The target is a bacterial DPH-type MB domain-containing protein.

Target sequence: MNIVYDSDLSDELKPSVEEVIKESITEPCSCGCDEIYVSIQDGNKIDVKCYDCGTSYFELEVEIEEEEIAT

Starting antibody Fv (heavy chain HC and light chain LC, each numbered sequentially): VH: EVQLVESGGGLVQPGGSLRLSCAASGFTLNDYSIHWVRQAPGKGLEWVASIVARLRFRYYADSVKGRFTISADTSKNTAYLQMNSLRAEDTAVYYCARVQEDDGRYMLLYWGQGTLVTVSS VL: DIQMTQSPSSLSASVGDRVTITCRASQSISNYVAWYQQKPGKAPKLLIYSNSNLQSGVPSRFSGSRSGTDFTLTISSLQPEDFATYYCQQGAGSPYYTFGQGTKVEIK

All structures and binding changes here are computed predictions, not laboratory measurements.

LC S94, in CDR-L3, makes a backbone hydrogen bond to target S24. Is there any binding benefit from S94N?

Prediction: None, it is a liability. The mutant has no reliable pose. Asparagine keeps the backbone bonding groups, so its larger side chain or different conformational preferences may be the trouble.

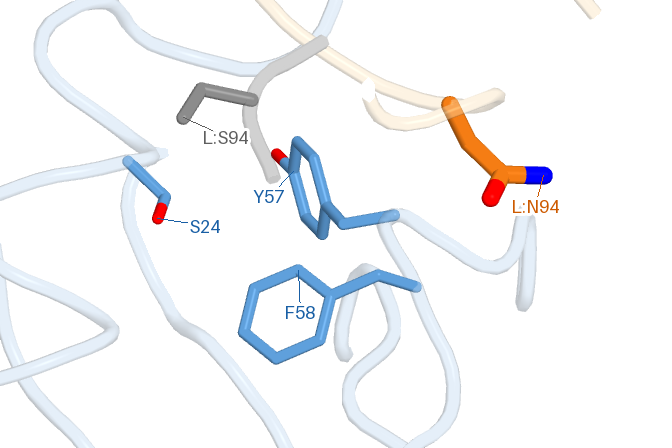
LC S94N overlaid on the baseline pose near target S24, Y57 and F58, with the old side chain gray, the new one orange and the target blue. Only one of the repeated predictions is pictured each time, with dashes for its possible hydrogen bonds; the discussion ignores those that don't recur across predictions.

LC S28, in CDR-L1, grazes target E27. I'm tempted to drop S28N from the panel. Would that mean missing a better binder?

Prediction: No, drop it; binding declines. The binder's placement becomes uncertain, which so faint a contact does not explain.

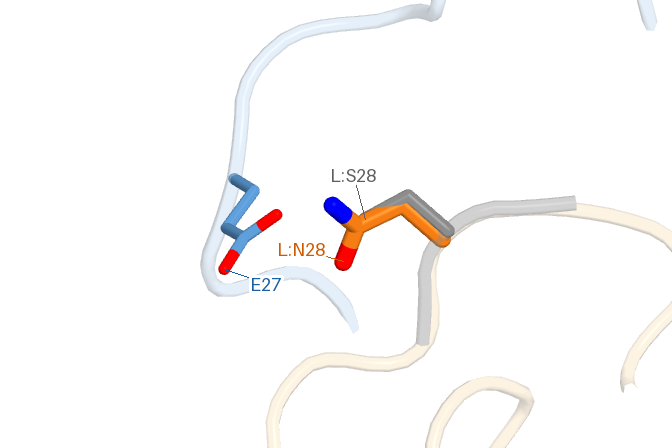
LC S28N overlaid on the baseline pose beside target E27.

LC P95, in CDR-L3, rests against target F58. If P95I went into the binder, would the complex be more or less stable?

Prediction: More stable, and this mutant becomes the baseline. I95 touches both target F58 and S24, while LC I29 gains contact with target Y57 and LC R66 forms a salt bridge with target E27. Isoleucine probably fills the space between the target's helix and strand better than proline.

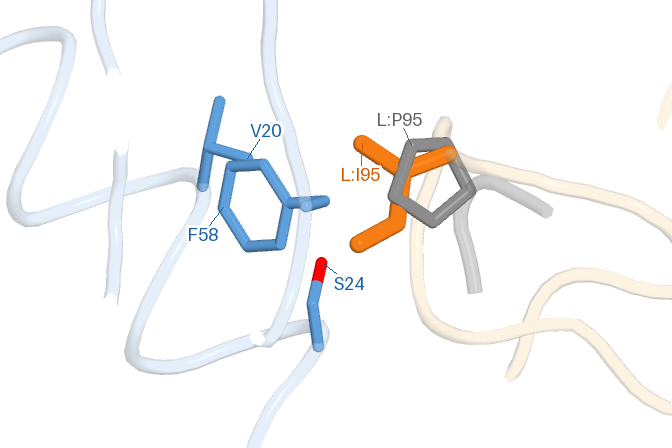
LC P95I with target V20, S24 and F58.

HC L108, in CDR-H3, has no lasting contact with the target. Any binding benefit from L108I?

Prediction: No benefit, no harm, so the baseline stays. I108 also makes no steady contact, although HC Y60 picks up target E61 and LC I29 picks up target I25. A conservative swap away from the target plausibly matters little.

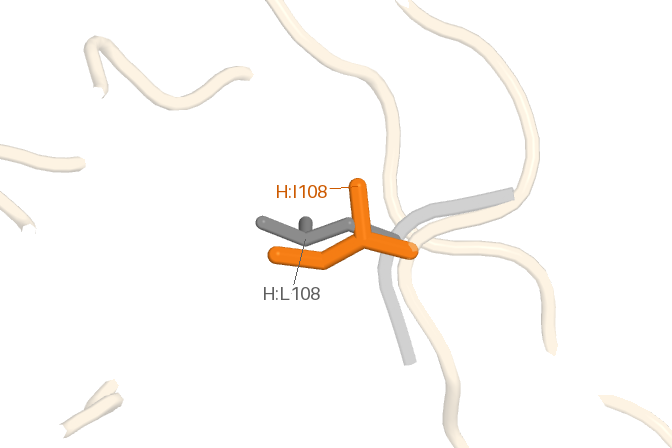
HC L108I, with no target residue near enough to draw.

LC S30, in CDR-L1, brushes target T26. Would leaving S30D off the panel mean missing a better binder?

Prediction: No, binding declines. D30 holds no steady contact, and LC I29 and R66 lose their links to target Y57 and E27, though HC R58 gains packing on target E61. The added negative charge may be unwelcome near this acidic target.

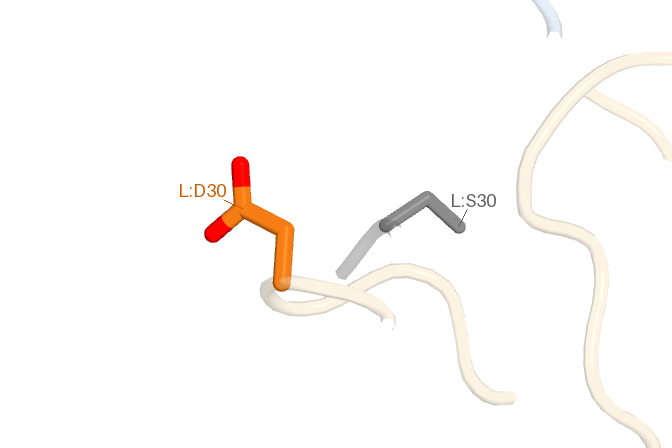
LC S30D, with the baseline binder overlaid on the new pose and no target residue within drawing range.

HC L55, in CDR-H2, lies against E19 on the target's helix. Would L55Y make the complex more or less stable?

Prediction: Much less stable. No dependable binding arrangement emerges. Tyrosine's long, rigid side chain may not fit against the helix where leucine does.

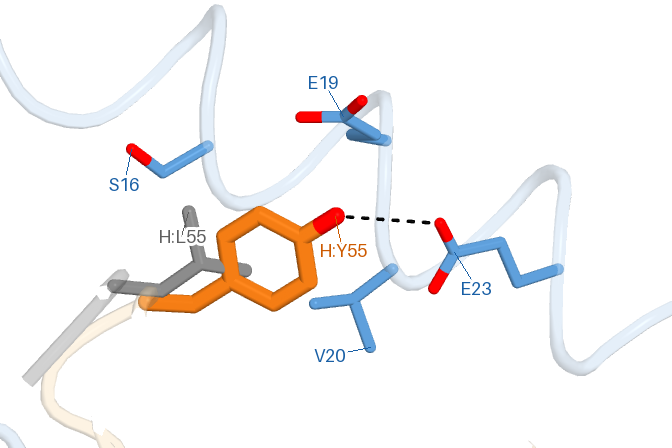
HC L55Y with target S16, E19, V20 and E23.

LC I95 now nestles against target S24 and F58. Does I95Y bring any binding benefit?

Prediction: None, it is a liability. The pose is no longer well defined. An aromatic ring might stack with target F58, but the space seems too tight for tyrosine.

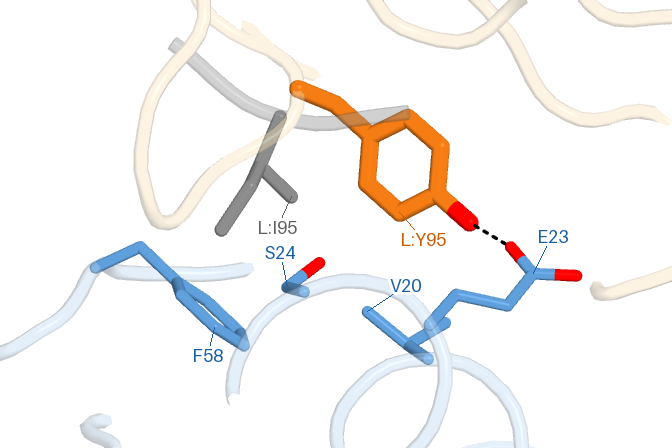
LC I95Y with target V20, E23, S24 and F58.

HC R56, in CDR-H2, hydrogen-bonds backbone to backbone with target E63 and leans on target E65. I'm tempted to skip R56N. Would I miss a better binder?

Prediction: No, skip it; binding falls sharply. The mutant cannot be placed with confidence. Asparagine could still make the backbone bond, which suggests that arginine's reach and positive charge matter beside these glutamates.

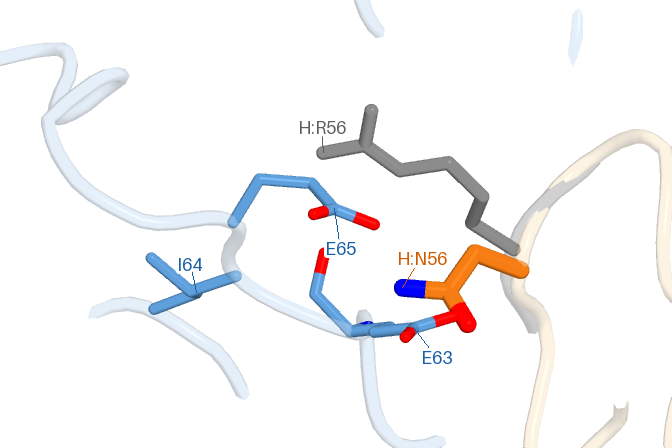
HC R56N overlaid on the baseline pose near target E63, I64 and E65.

Back at LC I95, which contacts target S24 and F58, would I95L leave the complex more or less stable?

Prediction: Much less stable, with no trustworthy pose. Leucine matches isoleucine in size and is similarly hydrophobic, but branches one carbon farther out. Since proline, tyrosine and leucine all trail isoleucine, the site appears to select for exact shape.

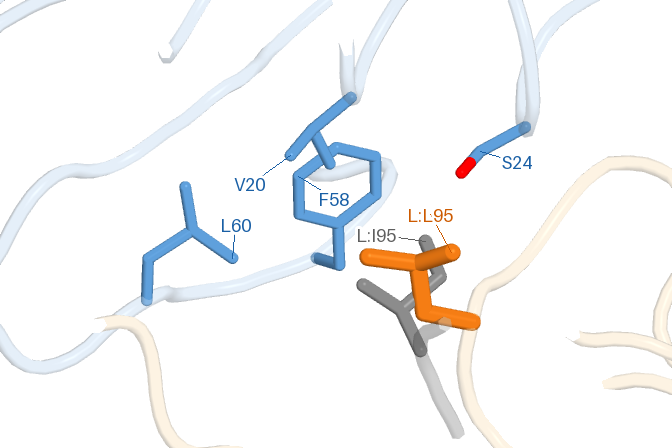
LC I95L with target V20, S24, F58 and L60.

HC Y106, in CDR-H3, packs against target E23 and hydrogen-bonds to it. Is there a binding benefit from Y106W?

Prediction: None, it is a liability. W106 keeps no steady hold on the target. Tryptophan lacks the hydroxyl, and its bulkier ring probably cannot reproduce tyrosine's bonding geometry.

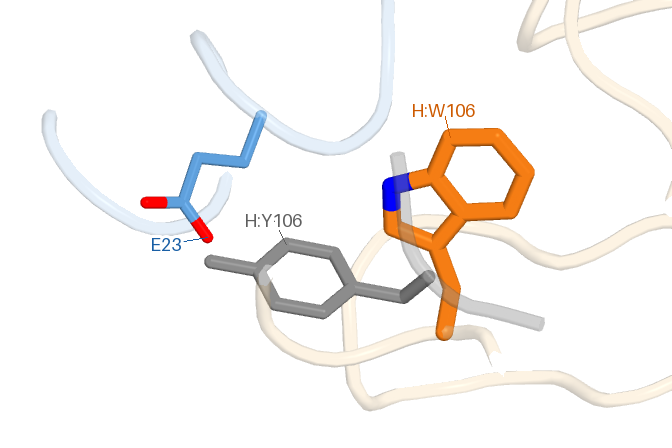
HC Y106W beside target E23.

HC R54, in CDR-H2, forms a salt bridge with target E19. If I drop R54H from the panel, do I miss a better binder?

Prediction: No, binding declines. The docking becomes uncertain. Histidine is shorter and mostly uncharged at neutral pH, so it is probably a poor partner for the glutamate.

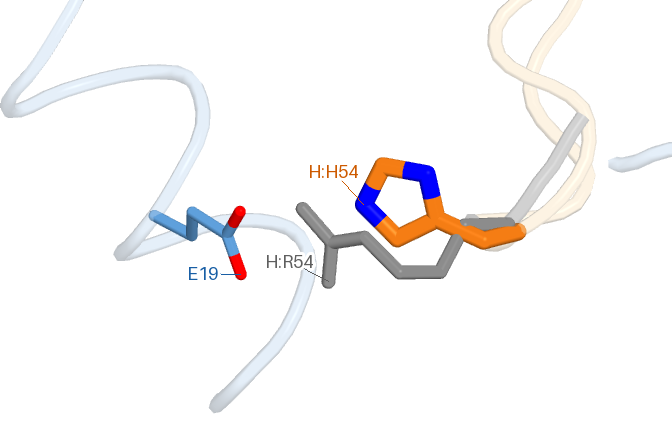
HC R54H beside target E19.

The baseline still pairs HC R54 with target E19. With R54L, would the complex be more or less stable?

Prediction: Much less stable, again without a settled pose. Leucine offers neither charge nor side-chain hydrogen bonds, which may be why it fares worse than histidine. Both results point to the salt bridge as important.

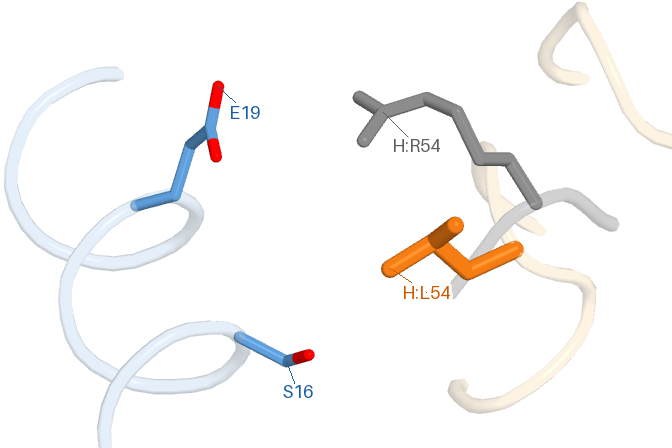
HC R54L with target S16 and E19.

HC F57, in CDR-H2, sits among target S16, V17 and V20 on the helix and L60 and V62 on the strand. Any binding benefit from F57N?

Prediction: None, it is a severe liability. No convincing pose is found. A small, polar amide would likely leave this largely hydrophobic pocket underfilled.

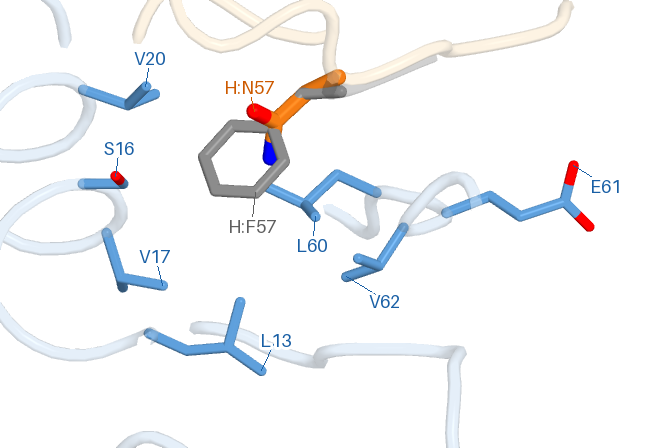
HC F57N overlaid on the baseline pose among target L13, S16, V17, V20, L60, E61 and V62.

HC Y59, in CDR-H2, lies against target F58 and L60. I'm tempted to drop Y59F. Would that mean missing a better binder?

Prediction: Yes, keep it; it binds far better and becomes the baseline, together with LC P95I. F59 retains both contacts, and HC Y60 packs on target E61. HC D62 also comes close to the like-charged target E59, a possible cost. Removing the hydroxyl probably spares a polar group from burial against a nonpolar surface.

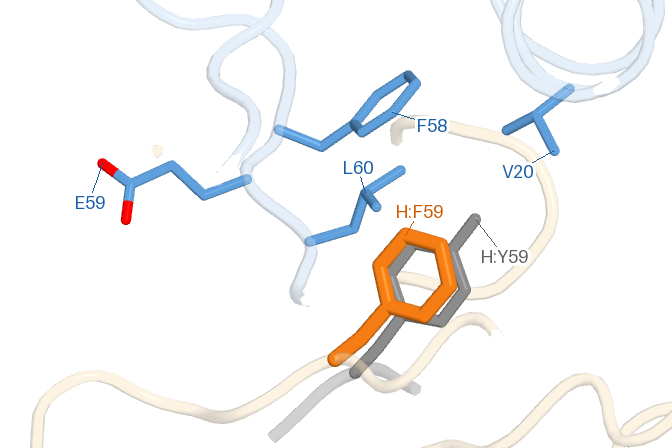
HC Y59F with target V20, F58, E59 and L60.

HC V52, in CDR-H2, makes no consistent target contact. If V52I went in, would the complex be more or less stable?

Prediction: More stable, so the edit joins the baseline. I52 just reaches target V20, while LC I29 loses a backbone hydrogen bond with target T26. The extra carbon may extend the hydrophobic patch, though such a light touch is only a partial explanation.

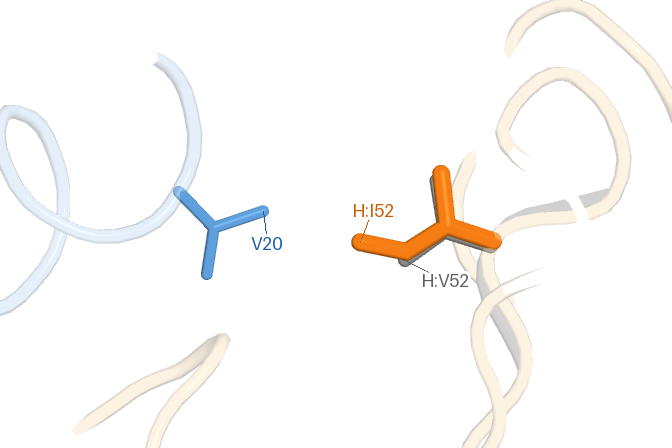
HC V52I beside target V20.

HC N30, in CDR-H1, does not steadily engage the target. Any binding benefit from N30S?

Prediction: No benefit, no harm, and the baseline stands. S30 is equally uninvolved, which probably explains the tolerance. LC I29 and N31 gain backbone hydrogen bonds to target T26, and LC S94 bonds to target E23, without a net advantage.

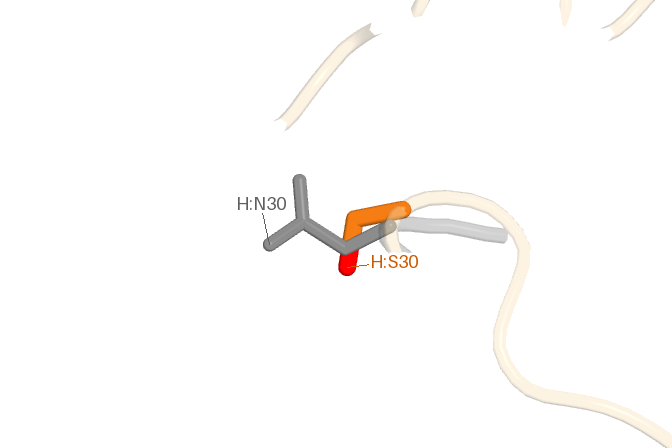
HC N30S, with no target residue near enough to draw.

HC R105, in CDR-H3, only skims target E23 in the current baseline. Would dropping R105H mean missing a better binder?

Prediction: No, it binds about the same and is not carried forward. H105 has no steady contact, while LC N31, S94 and Y96 gain hydrogen bonds to target E27, E23 and the Y57 backbone, respectively. Unlike HC R54, this arginine seems to contribute little.

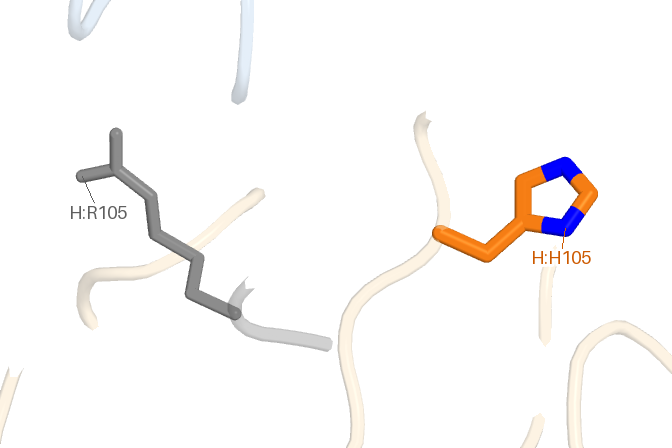
HC R105H, with the baseline binder overlaid on the new pose and no target residue within drawing range.

HC F57 still occupies the pocket formed by target S16, V17, V20, L60 and V62. Would F57D make the complex more or less stable?

Prediction: Much less stable, with no credible pose. Aspartate removes the ring and would bury a negative charge. Together with F57N, this suggests that the pocket needs a large hydrophobic side chain.

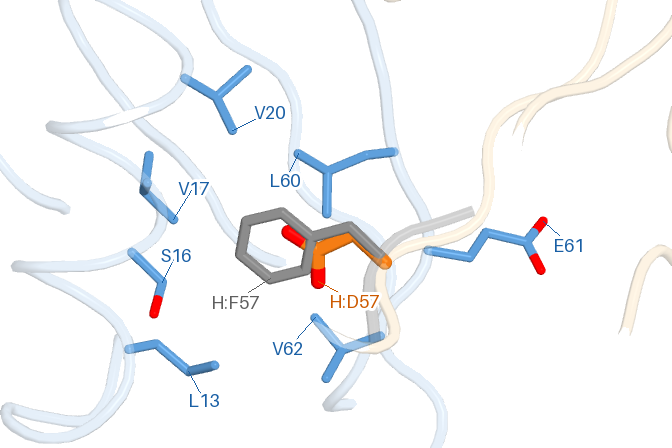
HC F57D overlaid on the baseline pose among target L13, S16, V17, V20, L60, E61 and V62.

The best design carries LC P95I and HC V52I/Y59F. It has a confidently modelled interface and is predicted to bind far better than the starting antibody.

Final sequence: VH: EVQLVESGGGLVQPGGSLRLSCAASGFTLNDYSIHWVRQAPGKGLEWVASIIARLRFRFYADSVKGRFTISADTSKNTAYLQMNSLRAEDTAVYYCARVQEDDGRYMLLYWGQGTLVTVSS VL: DIQMTQSPSSLSASVGDRVTITCRASQSISNYVAWYQQKPGKAPKLLIYSNSNLQSGVPSRFSGSRSGTDFTLTISSLQPEDFATYYCQQGAGSIYYTFGQGTKVEIK

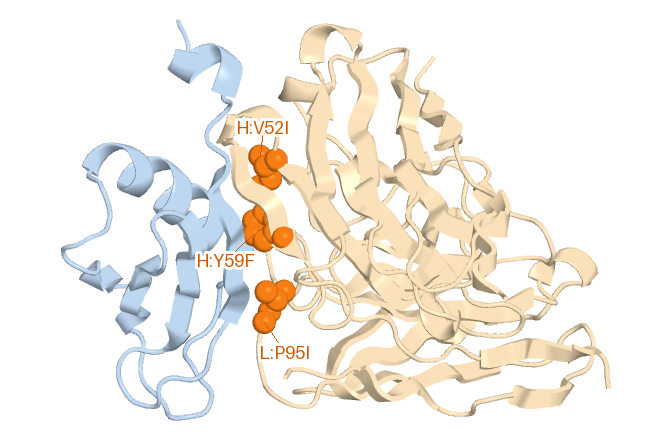
The final complex, with the target pale blue, the binder pale orange and the side chains changed from the start as orange spheres.

For this target, the predictions favor well-fitted hydrophobic side chains between its helix and strand. HC F57 fills the pocket around target V17, V20, L60 and V62, and HC F59, without a hydroxyl, covers target F58 and L60. Isoleucine suits both LC 95, against target F58, and HC 52, near target V20.

Around that core, they favor long, positive side chains facing the target's glutamates, especially HC R54 at E19 and HC R56 at E65. HC R56 and R58 also pair their backbones with the target strand at E63 and E61. Further modelled salt bridges join HC R58, HC K65 and LC R66 to target E63, E59 and E27, though no edit tests these directly. Tyrosine is preferred to tryptophan at HC 106, where it hydrogen-bonds to the backbone of target E23 and S24.

The predictions argue against small polar or acidic residues at HC 57, replacing the arginines at HC 54 and 56, tyrosine at HC 55, and tyrosine or leucine at LC 95. They also prefer serine to asparagine at LC 28 and 94, and to aspartate at LC 30. HC 30, 105 and 108 tolerate the edits tried but gain nothing from them.